Redesigning a minibinder for a PPOX class F420-dependent oxidoreductase

The target was a PPOX class F420-dependent oxidoreductase from a Chloroflexota bacterium.

Target sequence: MNLSPELRALLEKKAFGHVITMNPDGSPQVTLVWVDVHNEKPSFNTNTARQKGRNLSRDQRVMMSVQDPDNLGNYALIEGTAQVSTDGAAAQIDHLAQKYSGAAQYRMAPGEVRISVDIDVTRVSGRGPWVA

Starting minibinder: MSESERRRIRKALSVITEAQVLRLAGEFWPNSPGAQREAARVRERAQRELRRLSPLLKRLGVELPDDPDRVFAIALEKLQKLL

The two are predicted to dock like this:
Amino acid sequence: MNLSPELRALLEKKAFGHVITMNPDGSPQVTLVWVDVHNEKPSFNTNTARQKGRNLSRDQRVMMSVQDPDNLGNYALIEGTAQVSTDGAAAQIDHLAQKYSGAAQYRMAPGEVRISVDIDVTRVSGRGPWVA
Amino acid sequence: MSESERRRIRKALSVITEAQVLRLAGEFWPNSPGAQREAARVRERAQRELRRLSPLLKRLGVELPDDPDRVFAIALEKLQKLL
């Protein structure tokens, strides 16, 4: 699914995403992430040691909700499958650190491995102009 | 409206958004009883937040439907307009 101009505009704001992945016991894990557009897809960045990274290696289905910080009654709910990669992940997290905190780059812990999670979107829903 | 009342509305909007999202998570993972339980739990939280706002909404003349299938969507629209 192509990224609409309206959803791109939301993802370019300093909005926060709530990423939903599935734990092995069938309960949802909901975690807060910084969001952007990466490879023309909705995207977030994490590291390989986090539970959401392990969840996605087992079950690539992912949901992410993004509330509009300029209109709190509006949110995009993005459904799709995760495309996980390490190539470009360090550049992405540097860009995200600049966007959200103004830092020149992201300071990684020793041994930390960053991953990009680009979402191959199958459906966009919620409330707002990004809903067809 | 006071800043305290605005914070309550923002919290209600956040919890209602989470309820709407988790309802769809239960549909996205349909054979996951944990997703269904979490969706139900957050739905009840959102209902409690709306009940806590009831005196304020009455004072402001804001009406919400009794229909549980529509109340959250309409609340998202109307509560946001108060901010």
């Amino acid at each position: 699914m192509n990224l609409s101009p309206e959803l791109r505009a939301l993802l370019e704001k300093k909005a926060f995403g709530h990423v939903i992945t599935m734990n092995p016991d069938g309960s949802p894990q909901v975690t807060l992430v910084w969001v952007d557009v990466h490879n023309e897809k909705p995207s977030f960045n994490t590291n390989t040691a986090r539970q959401k990274g392990r969840n996605l290696s087992r079950d690539q289905r992912v949901m992410m909700s993004v509330q509009d910080p300029d209109n709190l009654g509006n949110y995009a709910l993005i459904e799709g499958t995760a495309q996980v990669s390490t190539d470009g992940a360090a550049a992405q997290i540097d860009h995200l650190a600049q966007k959200y905190s103004g830092a020149a780059q992201y300071r990684m812990a020793p041994g930390e491995v960053r991953i990009s999670v680009d979402i191959d979107v199958t459906r966009v829903s919620g409330r707002g102009p990004w809903v067809a | 409206m006071s800043e305290s009342e605005r914070r309550r509305i923002r919290k209600a909007l956040s919890v209602i958004t989470e309820a709407q999202v988790l309802r769809l998570a239960g549909e996205f993972w349909p054979n996951s009883p944990g997703a269904q339980r979490e969706a139900a739990r957050v739905r009840e939280r959102a209902q409690r937040e709306l009940r806590r706002l009831s005196p304020l909404l009455k004072r402001l003349g804001v009406e919400l439907p009794d229909d549980p299938d529509r109340v959250f969507a309409i609340a998202l629209e109307k509560l946001q307009k108060l901010l």

All structures and binding effects here were computed, not measured, and may be mistaken.

The first variant, F28M/L76F, came out behind the starting design in the prediction. F28, on the binder's first helix, had rested against target residues R61, V62, M63 and E79, while L76, on the third helix, only grazed the target's G73, Y75 and R127. The variant could not be placed reliably on the target. Trading a broad ring for flexible methionine may have cost packing, but either replacement could have been responsible.

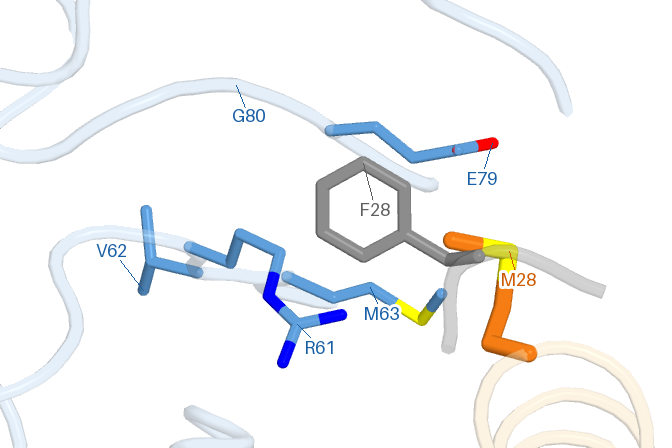
F28M near target R61, V62, M63 and E79, with the old side chain in gray, the new one in orange and target residues in blue. Only one of the repeated predictions is pictured each time, with dashes for its possible hydrogen bonds; the discussion ignores those that don't recur across predictions.

With S14R/W29F, predicted affinity was lower than for the starting design. The binder's S14 had hardly reached target Q67. W29, in the loop after the first helix, had lain against target I20, T21, M22, R61, V62 and M63 and hydrogen-bonded to D59. Phenylalanine lacks tryptophan's hydrogen-bond donor, and arginine adds bulk and charge, but their effects could not be separated, and the variant's position was uncertain.

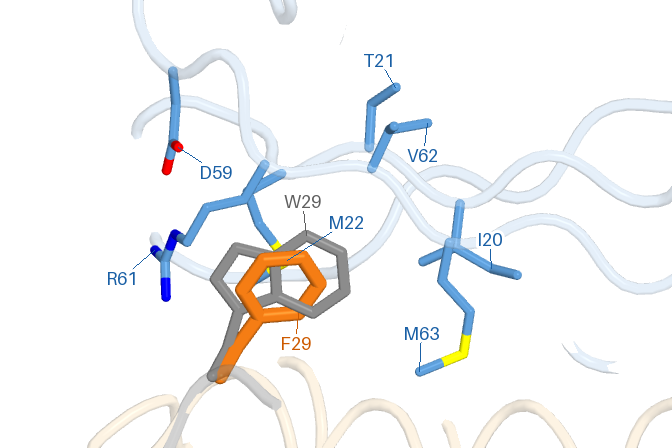
W29F among target I20, T21, M22, D59 and R61.

L76R alone was predicted to diminish binding. It put a long, charged side chain where the binder's leucine had skimmed target G73, Y75 and R127. Crowding or repulsion from R127 was a plausible cause, though there was no dependable model of the complex to check.

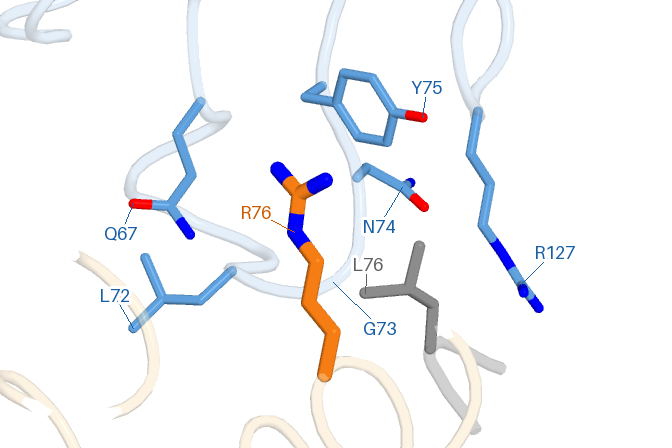
L76R beside target G73, Y75 and R127.

Q80H, on the third helix, gave a predicted loss. The binder's glutamine had hydrogen-bonded to target N71 and sat against N71 and G73. Histidine's rigid ring may have been unable to reach this target loop in the same way, but the new contacts remained unresolved.

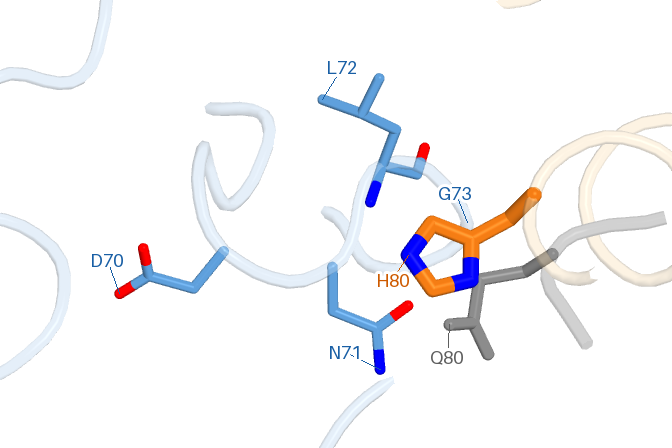
Q80H with target D70, N71, L72 and G73.

S32N/L76W came out behind in the prediction. S32, in a binder loop, had touched target M22 and hydrogen-bonded to the backbone of target G26, whereas L76 had made only glancing contact. Both replacements added bulk, so either might have crowded the interface. No trustworthy arrangement of the two proteins emerged.

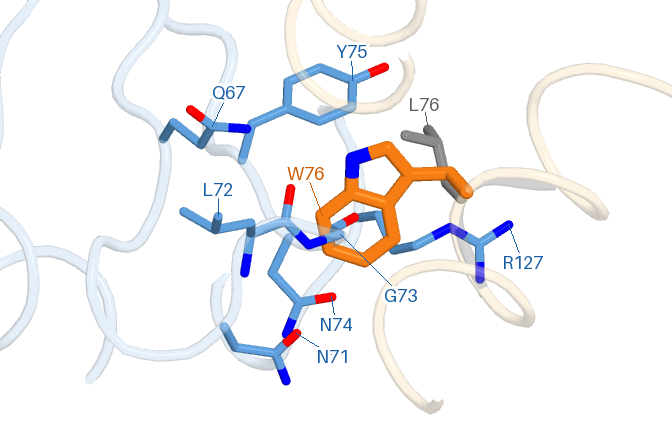
L76W near target G73, Y75 and R127, with the variant overlaid on the parent's pose.

E77A was predicted to be damaging. The glutamate, on the binder's third helix, had leaned on target R127, and alanine offered neither its reach nor its negative charge. The variant's placement was unclear, but the result suggested that an acidic partner suited this arginine. The starting design remained the parent sequence.

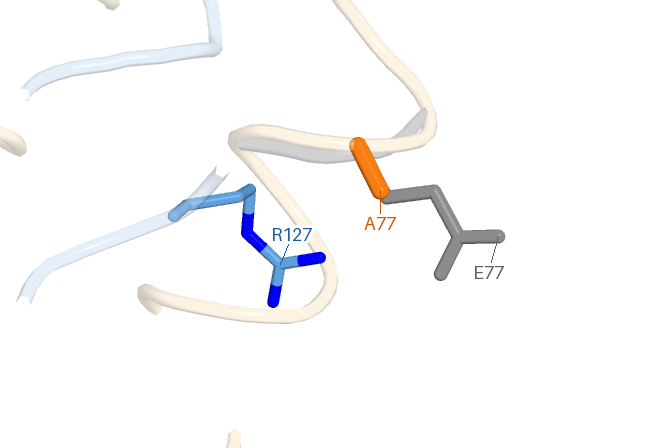
E77A and target R127, with the variant superimposed on the parent's pose.

L24N/W29F produced a large predicted gain and became the parent sequence. On the first helix, N24 kept leucine's contact with target L77 and added M63. F29 stayed against target I20, T21, M22 and R61, giving up V62, M63 and the hydrogen bond to D59. The binder also shifted: its T17 left target Y75 to hydrogen-bond with Q67, its V21 moved from target S65 and Y75 to H18, and its A25 met target I20.

The benefit may have come from this new seating on the target's strands. Since W29F had also been part of a losing pair, the gain probably depended on N24 or on the combination, although neither replacement was tried alone.

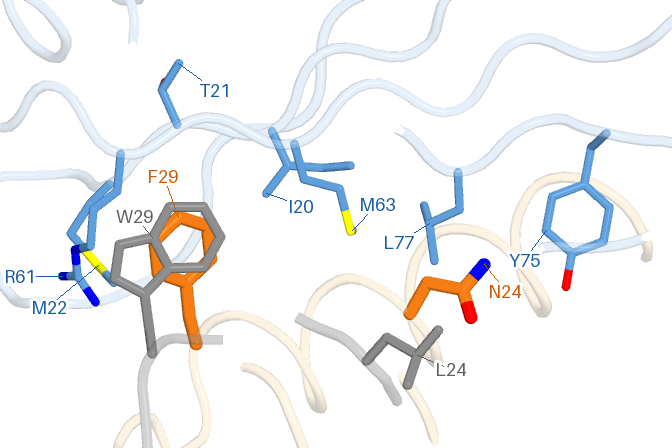
L24N/W29F with target I20, T21, M22, R61, M63 and L77.

Q20F/F29W came out far behind the new parent sequence in the prediction. The binder's Q20, on the first helix, had only brushed target Y75, while F29 had covered target I20, T21, M22 and R61. The variant had no reliable bound position. The larger tryptophan may no longer have fitted the shifted binder, though the new ring at position 20 could equally have been at fault.

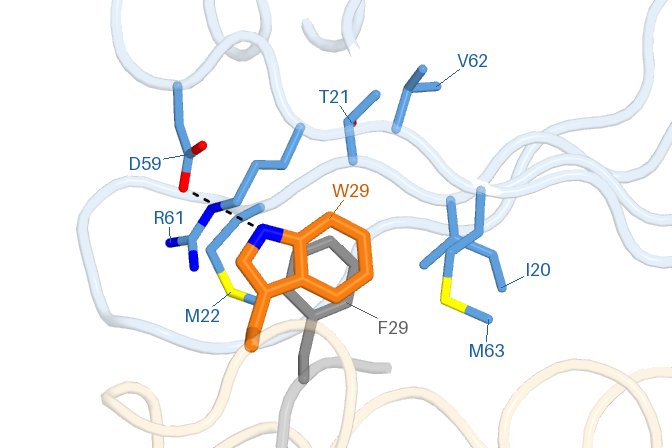
F29W alongside target I20, T21, M22, D59 and R61.

Predicted affinity was much lower with F28D. The binder's phenylalanine had spanned target R61, V62, M63 and E79. Aspartate is short and negatively charged, so it probably gave up that packing and may have been repelled by E79. Its actual contacts could not be modelled with confidence.

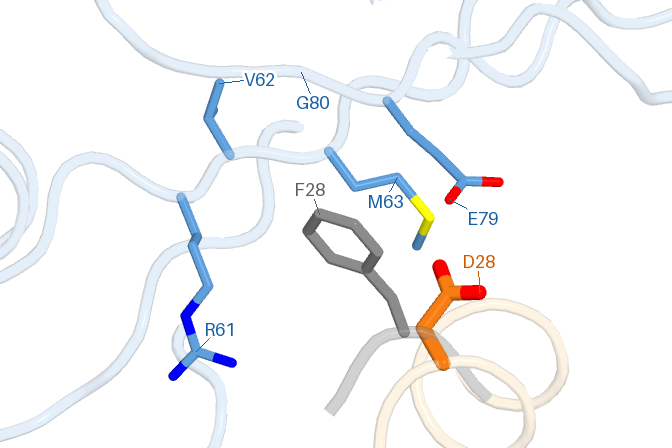
F28D near target R61, V62, M63 and E79, with the variant placed in the parent's pose.

Q20R was predicted to boost binding greatly and was carried forward. Where the binder's glutamine had scarcely met target Y75, arginine packed against it. Arginine's length and flat, positively charged tip suit an aromatic neighbor, which may explain the gain. Here the credit belonged to a single replacement.

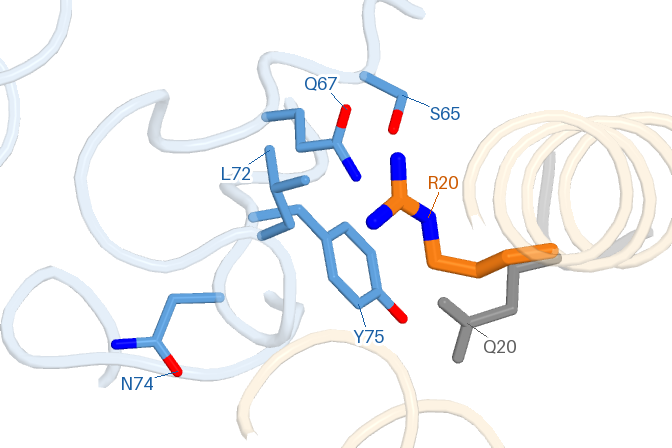
Q20R with target Q67, L72, N74 and Y75.

A25K/E77N brought a large predicted loss. In the updated parent sequence, A25 had been tucked against target I20 and P28, and E77 had touched target N71 and formed a salt bridge with R127. Lysine may have been too large for alanine's space, and neutral asparagine could not make a salt bridge. Either could explain why no convincing complex was found.

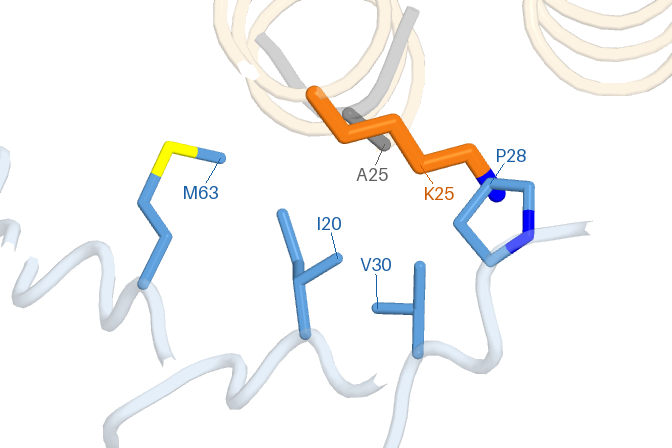
A25K among target I20, P28, V30 and M63.

F29L/I74V was predicted to be severely damaging. The binder's L29 kept target M22 and P28 but lost I20 and T21, and V74 lacked isoleucine's faint contact with target R127. Binder A25 also lost target P28, and binder L76 lost target G73. New hydrogen bonds from binder R20 to the backbone of target L72 and G73 evidently did not compensate. Thinner packing at position 29 seemed the likelier cause, though it was not isolated.

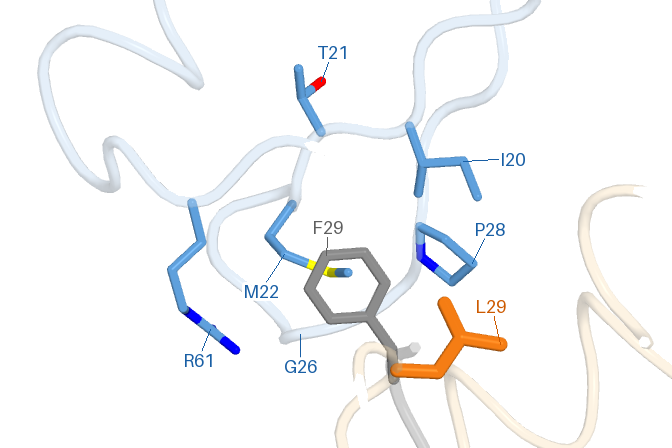
F29L beside target I20, T21, M22 and P28.

V21Y/N24V came out far behind in the prediction. On the binder's first helix, Y21 kept target H18 and added V30, while V24 touched target M63 as well as the L77 that asparagine had contacted. Binder R20 again bonded to the backbone of target L72 and G73. These added contacts did not explain the loss, and they showed that touching more of the target need not improve a design.

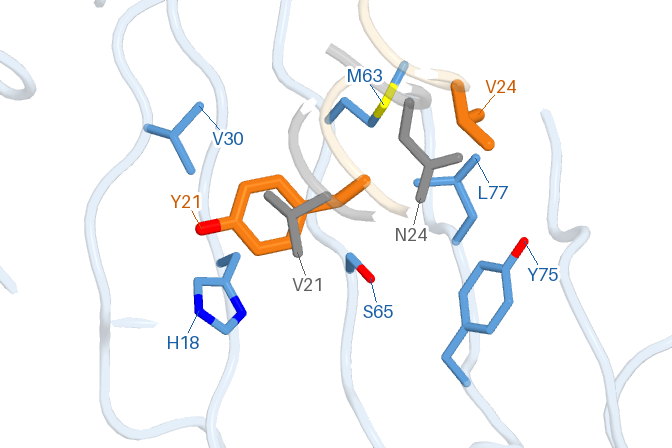
V21Y/N24V with target H18, V30, M63 and L77.

For F28P/L76M, predicted affinity was far lower. The binder's F28 had covered target R61, V62, M63 and E79, and L76 had by now settled against target L72 and G73. Proline removed the aromatic ring and may have distorted the first helix, since it cannot donate a backbone hydrogen bond. The bound arrangement was uncertain, and methionine's share was unknown.

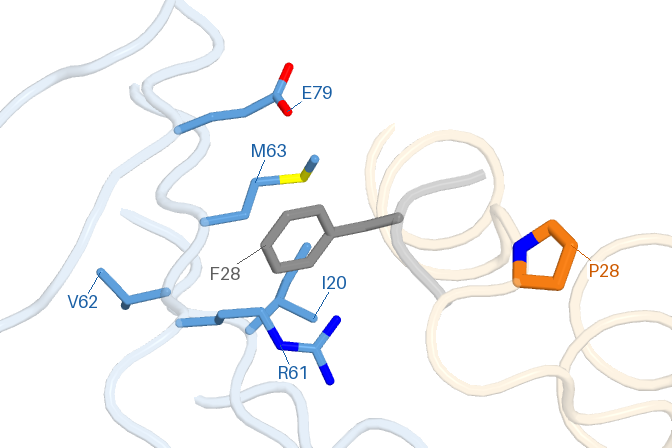
F28P near target R61, V62, M63 and E79, with the variant overlaid on the parent's pose.

F29M/E77K was predicted to diminish binding sharply. Of phenylalanine's target partners I20, T21, M22 and P28, methionine retained only M22. The binder's K77 lost the salt bridge to target R127 and merely grazed target N71 and G73. Extra packing by binder T17 and V21 did not rescue the variant. The missing ring and the reversed charge were both plausible causes.

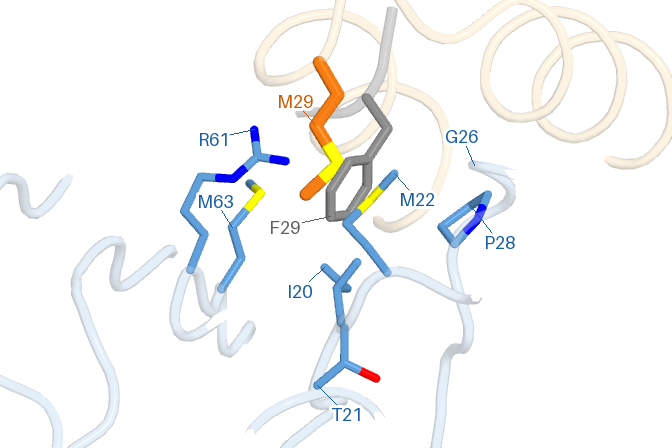
F29M alongside target I20, T21, M22 and P28.

E38R/A73N came out ahead in the prediction and became the parent sequence. Position 38, on the binder's second helix, had no lasting target contact before or after. On the third helix, N73 lay against target R127 as alanine had. Elsewhere, binder R20 gained hydrogen bonds to the backbone of target L72 and G73, while binder L76 lost target G73. Those bonds may have helped, but they had also appeared in losing variants, so the contacts did not fully account for the gain, and neither replacement could be singled out.

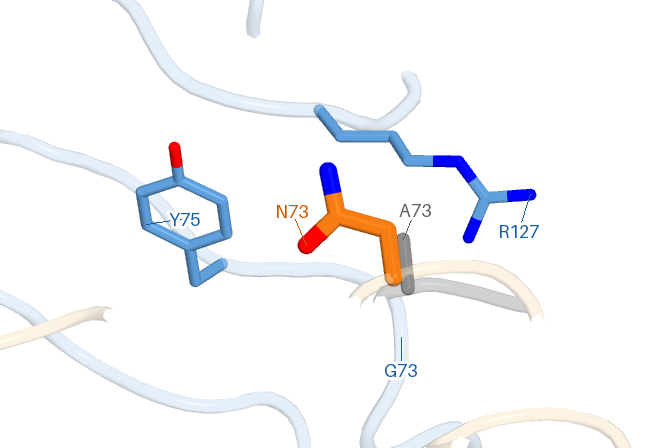
A73N with target G73, Y75 and R127.

R20L led to a large predicted loss. Leucine still touched target Y75, but its side chain could not hydrogen-bond to the target backbone at L72 and G73. The binder shifted, losing the bond from its T17 to target Q67 and the contacts of its V21 and A25 with target H18 and I20. Contacts from the starting design returned, including binder T17 with target Y75. This suggested that arginine helped hold the newer seating in a way that hydrophobic contact alone could not.

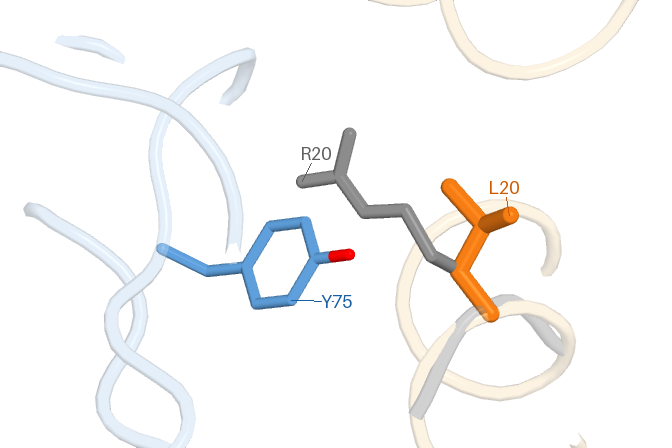
R20L beside target Y75, with the parent binder superimposed on the variant's pose.

R8A/D69L was predicted to be tolerated, leaving binding about the same, and was not carried forward. Neither position 8, on the binder's first helix, nor position 69, in a binder loop, made sustained contact with the target before or after. That probably explained why removing these charges mattered so little.

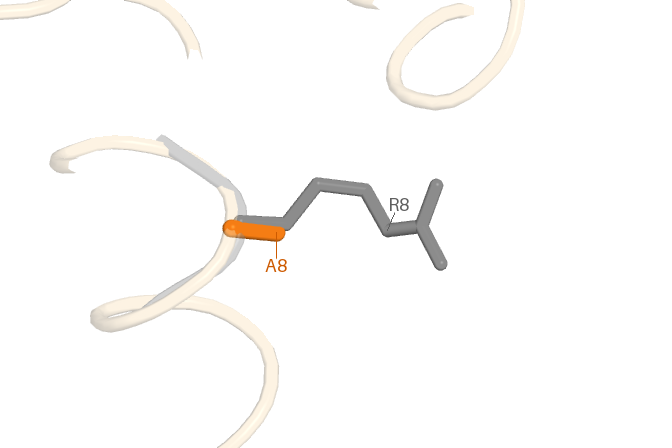
R8A, with no target residue close enough to be drawn.

The best design overall carried Q20R/L24N/W29F/E38R/A73N. It came out far ahead of the start in the prediction, and its interface was modelled with confidence.

Final minibinder: MSESERRRIRKALSVITEARVLRNAGEFFPNSPGAQRRAARVRERAQRELRRLSPLLKRLGVELPDDPDRVFNIALEKLQKLL

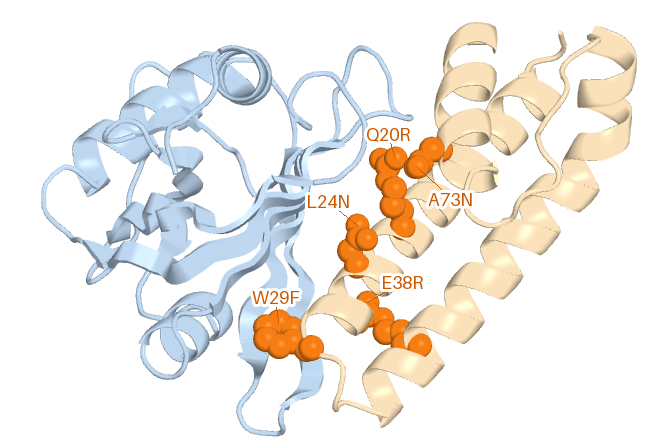
The whole final complex, with the target in pale blue, the binder in pale orange and side chains that differ from the start as orange spheres.

Against this target, the predictions favored aromatic packing on the strands and polar contacts along the loops. Binder F28 covered target R61, V62, M63 and E79, and binder F29 covered target I20, T21, M22, P28 and R61. Phenylalanine at 29 was favored together with asparagine at 24, next to target L77. Compact side chains completed that face of the binder, with T17 bonding to target Q67, V21 on target H18 and A25 against target I20 and P28.

The clearest single preference was for arginine at binder position 20, which reached both target Y75 and the backbone of L72 and G73. The predictions also favored keeping an acidic side chain at binder position 77, opposite target R127, and glutamine at 80, beside the target's loop around L72. The binder's R38 and N73 were supported only as a pair.

The replacements to avoid, on predictions for each alone, were R20L, F28D, L76R, E77A and Q80H. Paired variants also argued, less directly, against removing the ring at binder position 29, enlarging 21, 25 or 76, and placing a positive charge at 77.